# Nanobody variants against a type II secretion system protein

Target, a type II secretion system protein from Campylobacterota: MHRQAILTQLGYSVSENTIAQLERVIANTVGFEHIEKHLITLHDALKPLHSFVALSSNKDYFKIKNEAHGDELIDEVNAIIAKWAEKYKVTLEKVPNKHTYYVIAYK

Starting nanobody, numbered sequentially along the chain: QVQLVESGGGMVQPGGSLRLSCAASGFTFSGDEMSWVRRAPGKGPEWVSYINPEGDQKLYADSVKGRFTISRDNAKNTLYLQMNSLKPEDTALYYCARDDEYSESPDYWGQGTQVTVSS

The two are predicted to dock like this:
């Protein structure tokens, strides 16, 4: 149920495959229990800005995707993500040349 | 060579429906994240919807949620956008966009298909 709730809140259908993917990502995210609710809250806060949290398709990390349109909104969302990571002690890794951030660990 | 070709646009009255298609070639479509983006007259691009490679994560801009449905057929290398309950503010050039999360290469965009909603 808890894993199903995380998946549903992030816009995933619940299946054996999505549960397995989520379990791998959680297992790979050191200290995820400290991040979980803040990550879901971030996802909901970013959606009106056309940005969101996803499971990586080829790595076992959550990622934060900034899909905002226009330089001002892109900068606003990047600032939100940076402040969020600082506040909740989350280590992020930015993908070069993209506005995408892997969620690595709780500090 | 990567190609994304959108089709299915046209003129409809408010409340009408359209289904957009995006035919993909030149890359492994089933491995890539796909989005629909639109540009209204005089505006910059606006993200509309997102679907992951497996098709098991789907996200929508609030302005289209409940009215639009994104889907993909990986066997046919085709992305779809079912648009219902269309409004004049949905008038825009609609593009499909491809993102390879692993690559540092820029996103690719098609040429777009025009959707015009007016009475």
């Amino acid at each position: 149920m808890h894993r199903q709730a995380i998946l549903t809140q992030l816009g995933y259908s619940v299946s054996e495959n999505t549960i397995a993917q989520l379990e791998r990502v959680i297992a790979n995210t050191v200290g995820f229990e400290h991040i979980e609710k803040h990550l879901i809250t971030l996802h909901d806060a970013l959606k009106p800005l056309h940005s969101f949290v996803a499971l990586s398709s080829n790595k076992d990390y959550f990622k934060i995707k900034n899909e905002a349109h226009g330089d001002e909104l892109i900068d606003e969302v990047n600032a939100i993500i940076a402040k969020w990571a600082e506040k909740y002690k989350v280590t992020l890794e930015k993908v070069p040349n993209k506005h995408t951030y892997y969620v690595i660990a709780y500090k | 060579q990567v190609q994304l070709v959108e089709s299915g646009g046209g003129m409809v009255q408010p409340g009408g429906s359209l289904r957009l298609s995006c035919a993909a070639s030149g890359f492994t479509f089933s491995g890539d994240e796909m989005s629909w983006v639109r540009r209204a007259p005089g505006k910059g691009p606006e993200w509309v919807s997102y679907i992951n490679p497996e098709g098991d994560q789907k996200l929508y801009a609030d302005s289209v949620k409940g009215r639009f449905t994104i889907s993909r057929d990986n066997a046919k290398n085709t992305l779809y956008l079912q648009m219902n309950s269309l409004k004049p503010e949905d008038t825009a050039l609609y593009y499909c966009a491809r993102d390879d999360e692993y690559s540092e290469s820029p996103d690719y965009w098609g040429q777009g298909t025009q959707v015009t909603v007016s009475s």

All structures and binding effects described here were computed, not measured.

1. Binder glutamine 57 was changed to methionine and aspartate 99 to glutamate. Gln57 had hydrogen-bonded to target Tyr12 and the Leu10 and Val53 backbones, while Asp99 formed a salt bridge with target Lys65. Predicted affinity was lower, and the starting design remained the incumbent. Met57 lay against target Tyr12 and Phe52 without hydrogen bonding, and Glu99 lost the bridge. Either polar loss could have been responsible.

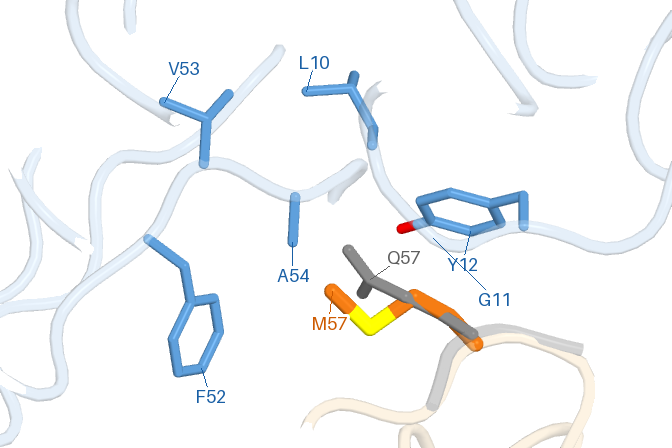
Glutamine 57 to methionine near target Leu10, Tyr12 and Val53, with the old side chain gray, the new orange and target residues blue. In every panel, a dashed line is a polar contact in that particular model; the text goes by what most predictions agree on, which may be fewer bonds.

2. Binder tyrosine 50, which rested on target Phe52, became alanine, and lysine 58, backbone-bonded to target Gly11, became glutamate. The mutant ranked lower. The backbone bond survived, but Ala50 scarcely reached Phe52, suggesting a cost from lost aromatic packing, although the charge reversal may have contributed.

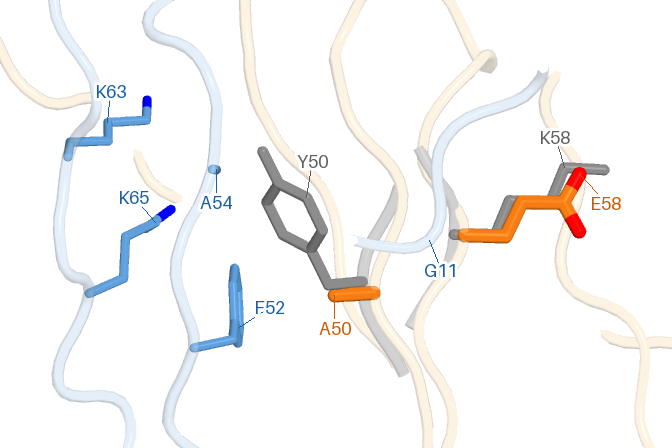
Tyrosine 50 to alanine and lysine 58 to glutamate, with target Gly11 and Phe52.

3. The binder swaps were aspartate 56 to tryptophan and tyrosine 102 to glutamine. Asp56 had touched target Thr18 and paired backbones with Ser13; binder Tyr102 had met target Asn58. The mutant came out far behind in the prediction. No reliable binding arrangement emerged, leaving no contacts to explain the result.

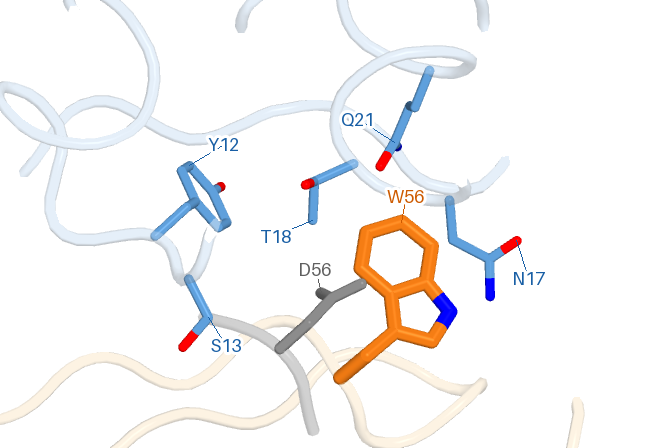
Aspartate 56 to tryptophan, with target Ser13 and Thr18.

4. Binder tyrosine 50 was changed to phenylalanine and glutamate 54 to aspartate. The former had contacted target Phe52, and the latter had grazed target Ser57. This mutant ranked higher and became the incumbent. Phe50 kept the packing, Asp54 made no steady contact, and binder Glu101 and Glu104 gained hydrogen bonds to target Tyr102 and Asn97, respectively. A ring without a hydroxyl may have better suited the nonpolar Phe52.

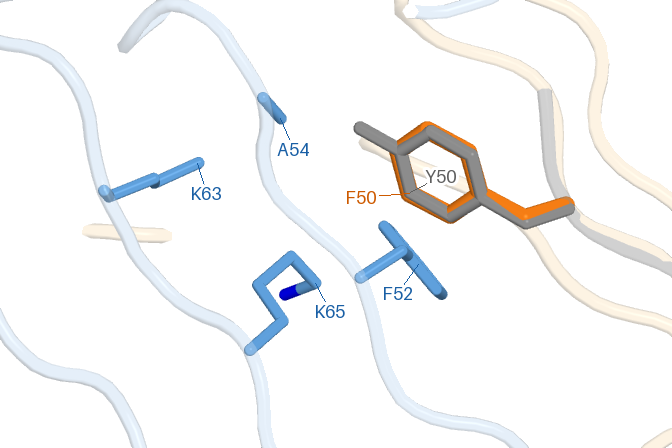
Tyrosine 50 to phenylalanine, with target Phe52 and Lys65.

5. Binder glutamate 33 became serine and glutamate 101 became tryptophan. Both had formed salt bridges with target Lys63; Glu33 also bridged target Lys65, and Glu101 hydrogen-bonded to target Ser56, Ser57 and Tyr102. The pair was predicted to weaken binding greatly. The nanobody could not be placed with confidence, plausibly because the lysines had lost acidic partners.

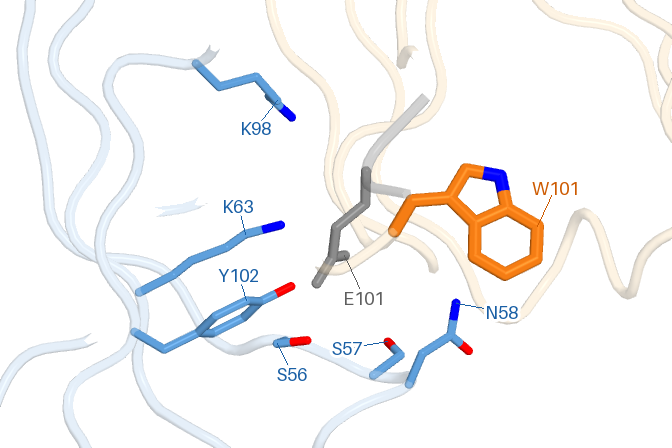
Glutamate 101 to tryptophan, with target Ser56, Lys63 and Tyr102.

6. Binder tyrosine 102, which lay against target Asn58, was changed to glycine, and aspartate 107, near the like-charged target Glu67, to tyrosine. Predicted affinity was higher, and both swaps were kept. Gly102 had no stable contact, whereas Tyr107 hydrogen-bonded to Glu67. Replacing repulsion with a hydrogen bond was a likely benefit, though neither swap was tested alone.

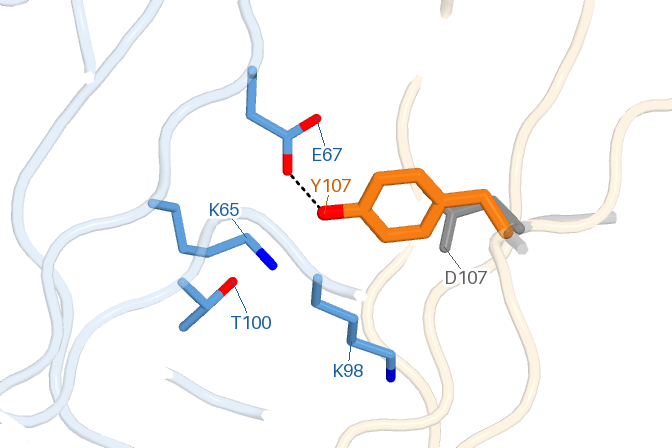
Aspartate 107 to tyrosine, with target Glu67 and Lys98.

7. Binder phenylalanine 50 reverted to tyrosine, and aspartate 56 became glycine. Phe50 had packed against target Phe52 and Lys65, and Asp56 had engaged target Ser13 and Thr18. The mutant ranked much lower than the incumbent. Tyr50 retained both contacts; Gly56 kept the Ser13 backbone bond but lost Thr18. Reduced packing, a more flexible loop or the restored hydroxyl may have contributed.

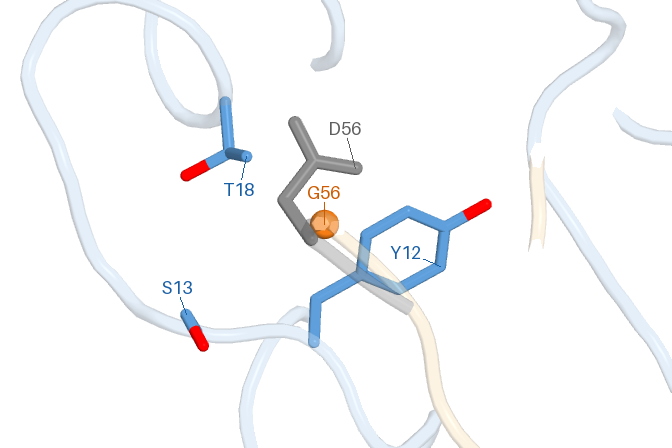
Aspartate 56 to glycine, with target Tyr12, Ser13 and Thr18.

8. This mutant changed binder phenylalanine 50 to glutamine and lysine 58 to asparagine. The ring had touched target Phe52 and Lys65, and Lys58 had paired backbones with target Gly11. The swaps were predicted to diminish binding sharply. The backbone bond persisted, but Gln50 reached only Phe52, and binder Glu46 lost contact with target His50. A polar amide was probably a poor substitute for the ring.

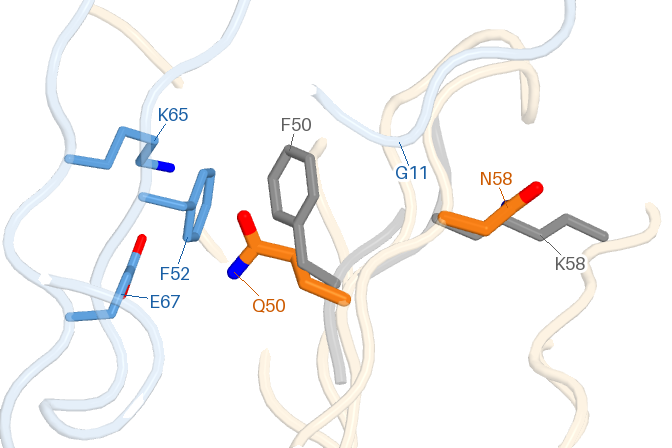
Phenylalanine 50 to glutamine and lysine 58 to asparagine, with target Gly11, Phe52 and Lys65.

9. Binder aspartate 54, which lacked a steady partner, returned to glutamate, and aspartate 100, whose backbone bonded to target Lys98, became asparagine. The mutant came out ahead in the prediction and replaced the incumbent. Glu54 brushed target Ser57, Asn100 kept its bond, and another backbone bond to Lys98 passed from binder Ser103 to Ser105. Binder Glu33 and Glu101 gained packing against target Lys65 and Tyr102, respectively, so the benefit may have been indirect.

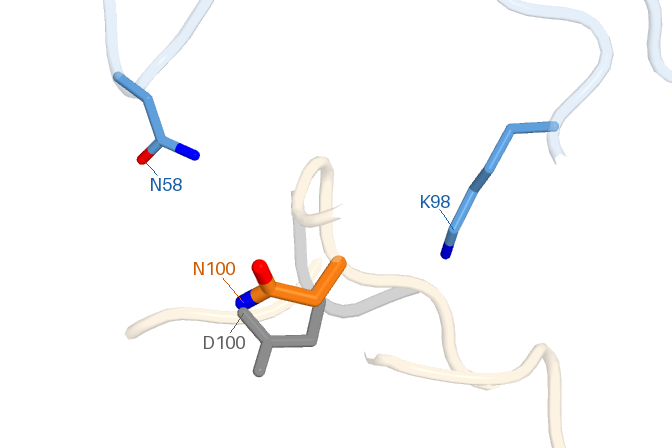
Aspartate 100 to asparagine, with target Asn58 and Lys98.

10. The binder swaps were glutamine 57 to leucine and leucine 59 to tyrosine. Gln57 had hydrogen-bonded to target Leu10, Tyr12 and Val53, while Leu59 sat against target His43 and Phe52. Predicted affinity was far lower. Leu57 merely packed against target Gly11 and Tyr12. Tyr59 kept its neighbors and bonded to the Leu10 backbone, but binder Val37, Trp47 and Phe50 lost contacts. The missing amide and disturbed packing probably outweighed the gains.

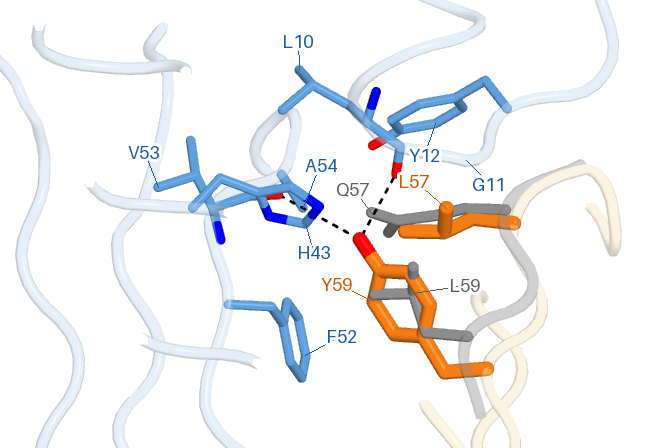
Glutamine 57 to leucine and leucine 59 to tyrosine, with target Leu10, Tyr12, His43 and Phe52.

11. Binder glutamine 57, with those same hydrogen bonds, became tyrosine, and aspartate 99, which bridged target Lys65 and Lys98 near Glu67, became lysine. The mutant fell far behind in the prediction. Tyr57 kept the backbone bonds and packed widely but lost the Tyr12 hydrogen bond. Lys99 paired with target Glu67, the nanobody shifted, and binder Glu33 lost its bridge to target Lys63. The new charge pair apparently could not replace those broken.

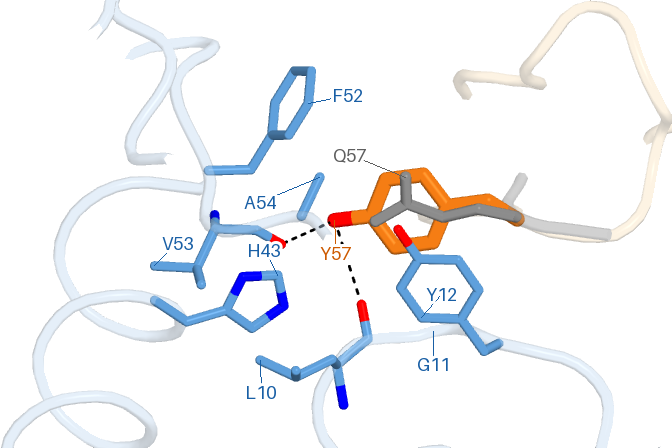
Glutamine 57 to tyrosine, with target Leu10, Tyr12 and Val53.

12. Binder glutamine 57 was changed to asparagine and glycine 102 to lysine. Gln57 had bonded to target Tyr12 and the Leu10 and Val53 backbones; Gly102 had only skimmed target Asn58 and Lys98. The swaps were predicted to strengthen binding and were carried forward. Asn57 retained the Tyr12 bond without the backbone bonds, suggesting that those were dispensable. The Lys102 backbone bonded to target Lys98, and binder Asp99 no longer sat near target Glu67, either of which may have helped.

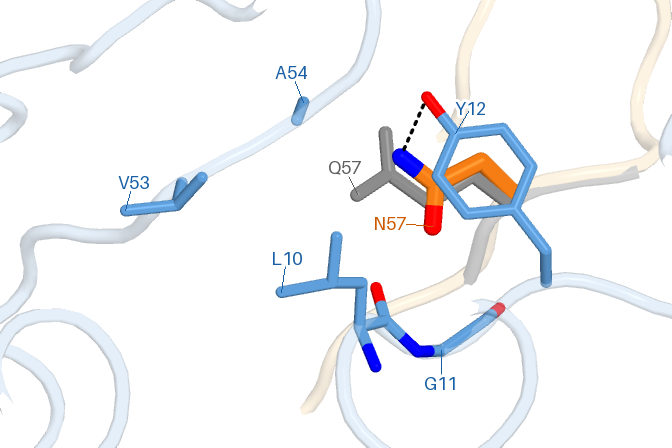
Glutamine 57 to asparagine, with target Leu10, Tyr12 and Val53.

13. Binder phenylalanine 50 became methionine and glutamate 101 became leucine. Phe50 had rested on target Phe52 and Lys65, while Glu101 made polar contacts with target Ser56, Ser57, Lys63 and Tyr102. The mutant ranked far lower. Its placement was uncertain, but leucine's inability to sustain that polar network offered a plausible reason, alongside loss of the ring.

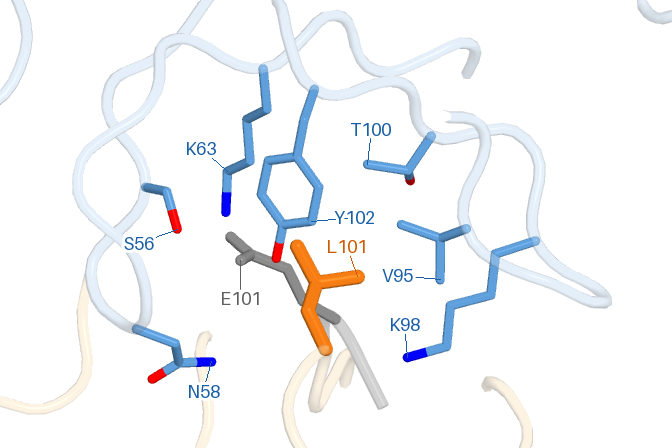
Glutamate 101 to leucine, with target Ser56, Lys63 and Tyr102.

14. Binder phenylalanine 50, lying against target Phe52 and Lys65, was changed to tyrosine, and lysine 102, backbone-bonded to target Lys98, to glycine. Predicted affinity was lower. Tyr50 kept both contacts, and Gly102 only grazed target Asn58. Binder Ser103 gained a bond to Lys98 but left target Pro96. The hydroxyl or the rearranged loop contacts could have explained the decline.

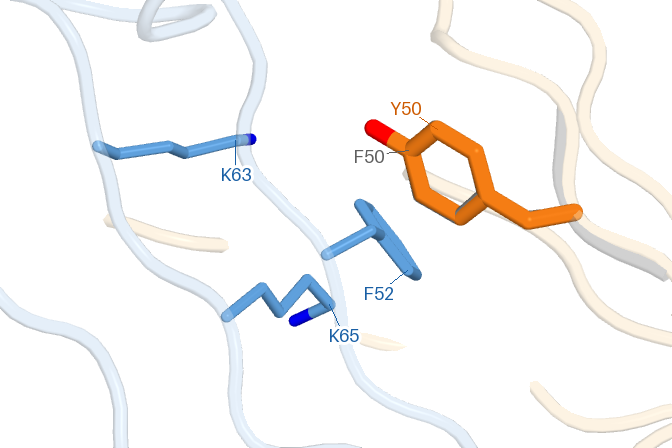
Phenylalanine 50 to tyrosine, with target Phe52, Lys63 and Lys65.

15. The binder swaps were asparagine 100 to serine and glutamate 101 to arginine. The Asn100 backbone had bonded to target Lys98, and Glu101 had bridged target Lys63 within its polar network. Together they were predicted to weaken binding severely. No dependable arrangement was found; arginine may have been repelled by Lys63.

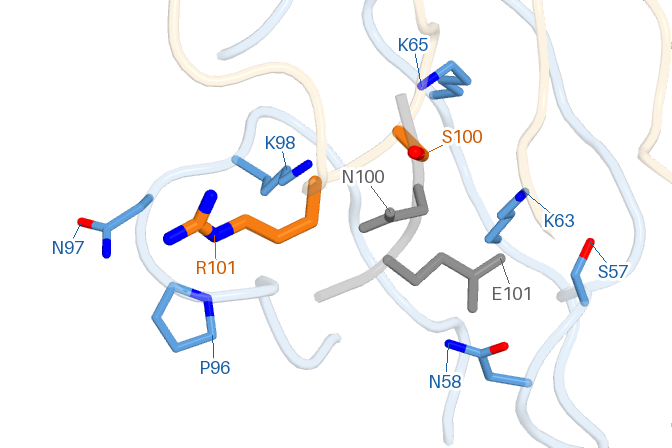
Asparagine 100 to serine and glutamate 101 to arginine, overlaid on the incumbent's pose, with target Lys63 and Lys98.

16. Binder asparagine 57, hydrogen-bonded to target Tyr12, became aspartate, and leucine 59, adjoining target His43 and Phe52, became phenylalanine. The prediction put this mutant far behind the incumbent. Its contacts could not be assigned reliably, so a buried charge at 57 or crowding at 59 remained conjecture.

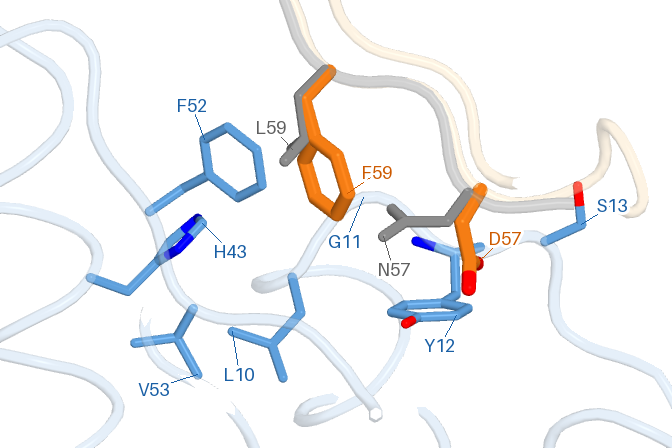
Asparagine 57 to aspartate and leucine 59 to phenylalanine, overlaid on the incumbent's pose, with target Tyr12, His43 and Phe52.

Mutant 12 was the best overall and ranked far higher than the starting nanobody, from which it differed by Phe50, Asn57, Asn100, Lys102 and Tyr107.

Its sequence was: QVQLVESGGGMVQPGGSLRLSCAASGFTFSGDEMSWVRRAPGKGPEWVSFINPEGDNKLYADSVKGRFTISRDNAKNTLYLQMNSLKPEDTALYYCARDNEKSESPYYWGQGTQVTVSS

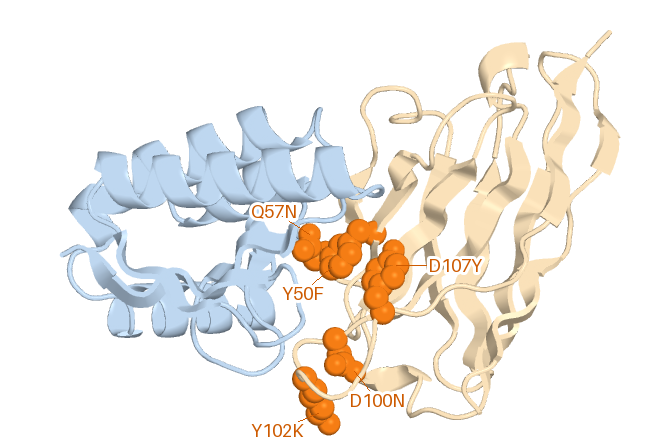
The final complex, with the target pale blue, the binder pale orange and side chains that differ from the start as orange spheres.

Because swaps came in pairs, the preferences at individual positions were inferred. The predictions favored acidic binder residues at 33, 99 and 101, facing target Lys63, Lys65 and Lys98. Around target Phe52 they favored phenylalanine at binder position 50 and leucine at 59, supported by framework Trp47. Position 57 suited a neutral amide that hydrogen-bonded to target Tyr12, flanked by binder Asp56 and Lys58 pairing with the target backbone. Tyrosine was preferred to aspartate at 107, beside target Glu67, while binder Asn100 and Lys102 held target Lys98 through their backbones. Position 54 accepted either acid. The predictions disfavored mutants that removed or reversed the charges facing the lysines, removed or hydroxylated the ring at 50, put glycine or tryptophan at 56, replaced the amide at 57, or placed an aromatic ring at 59.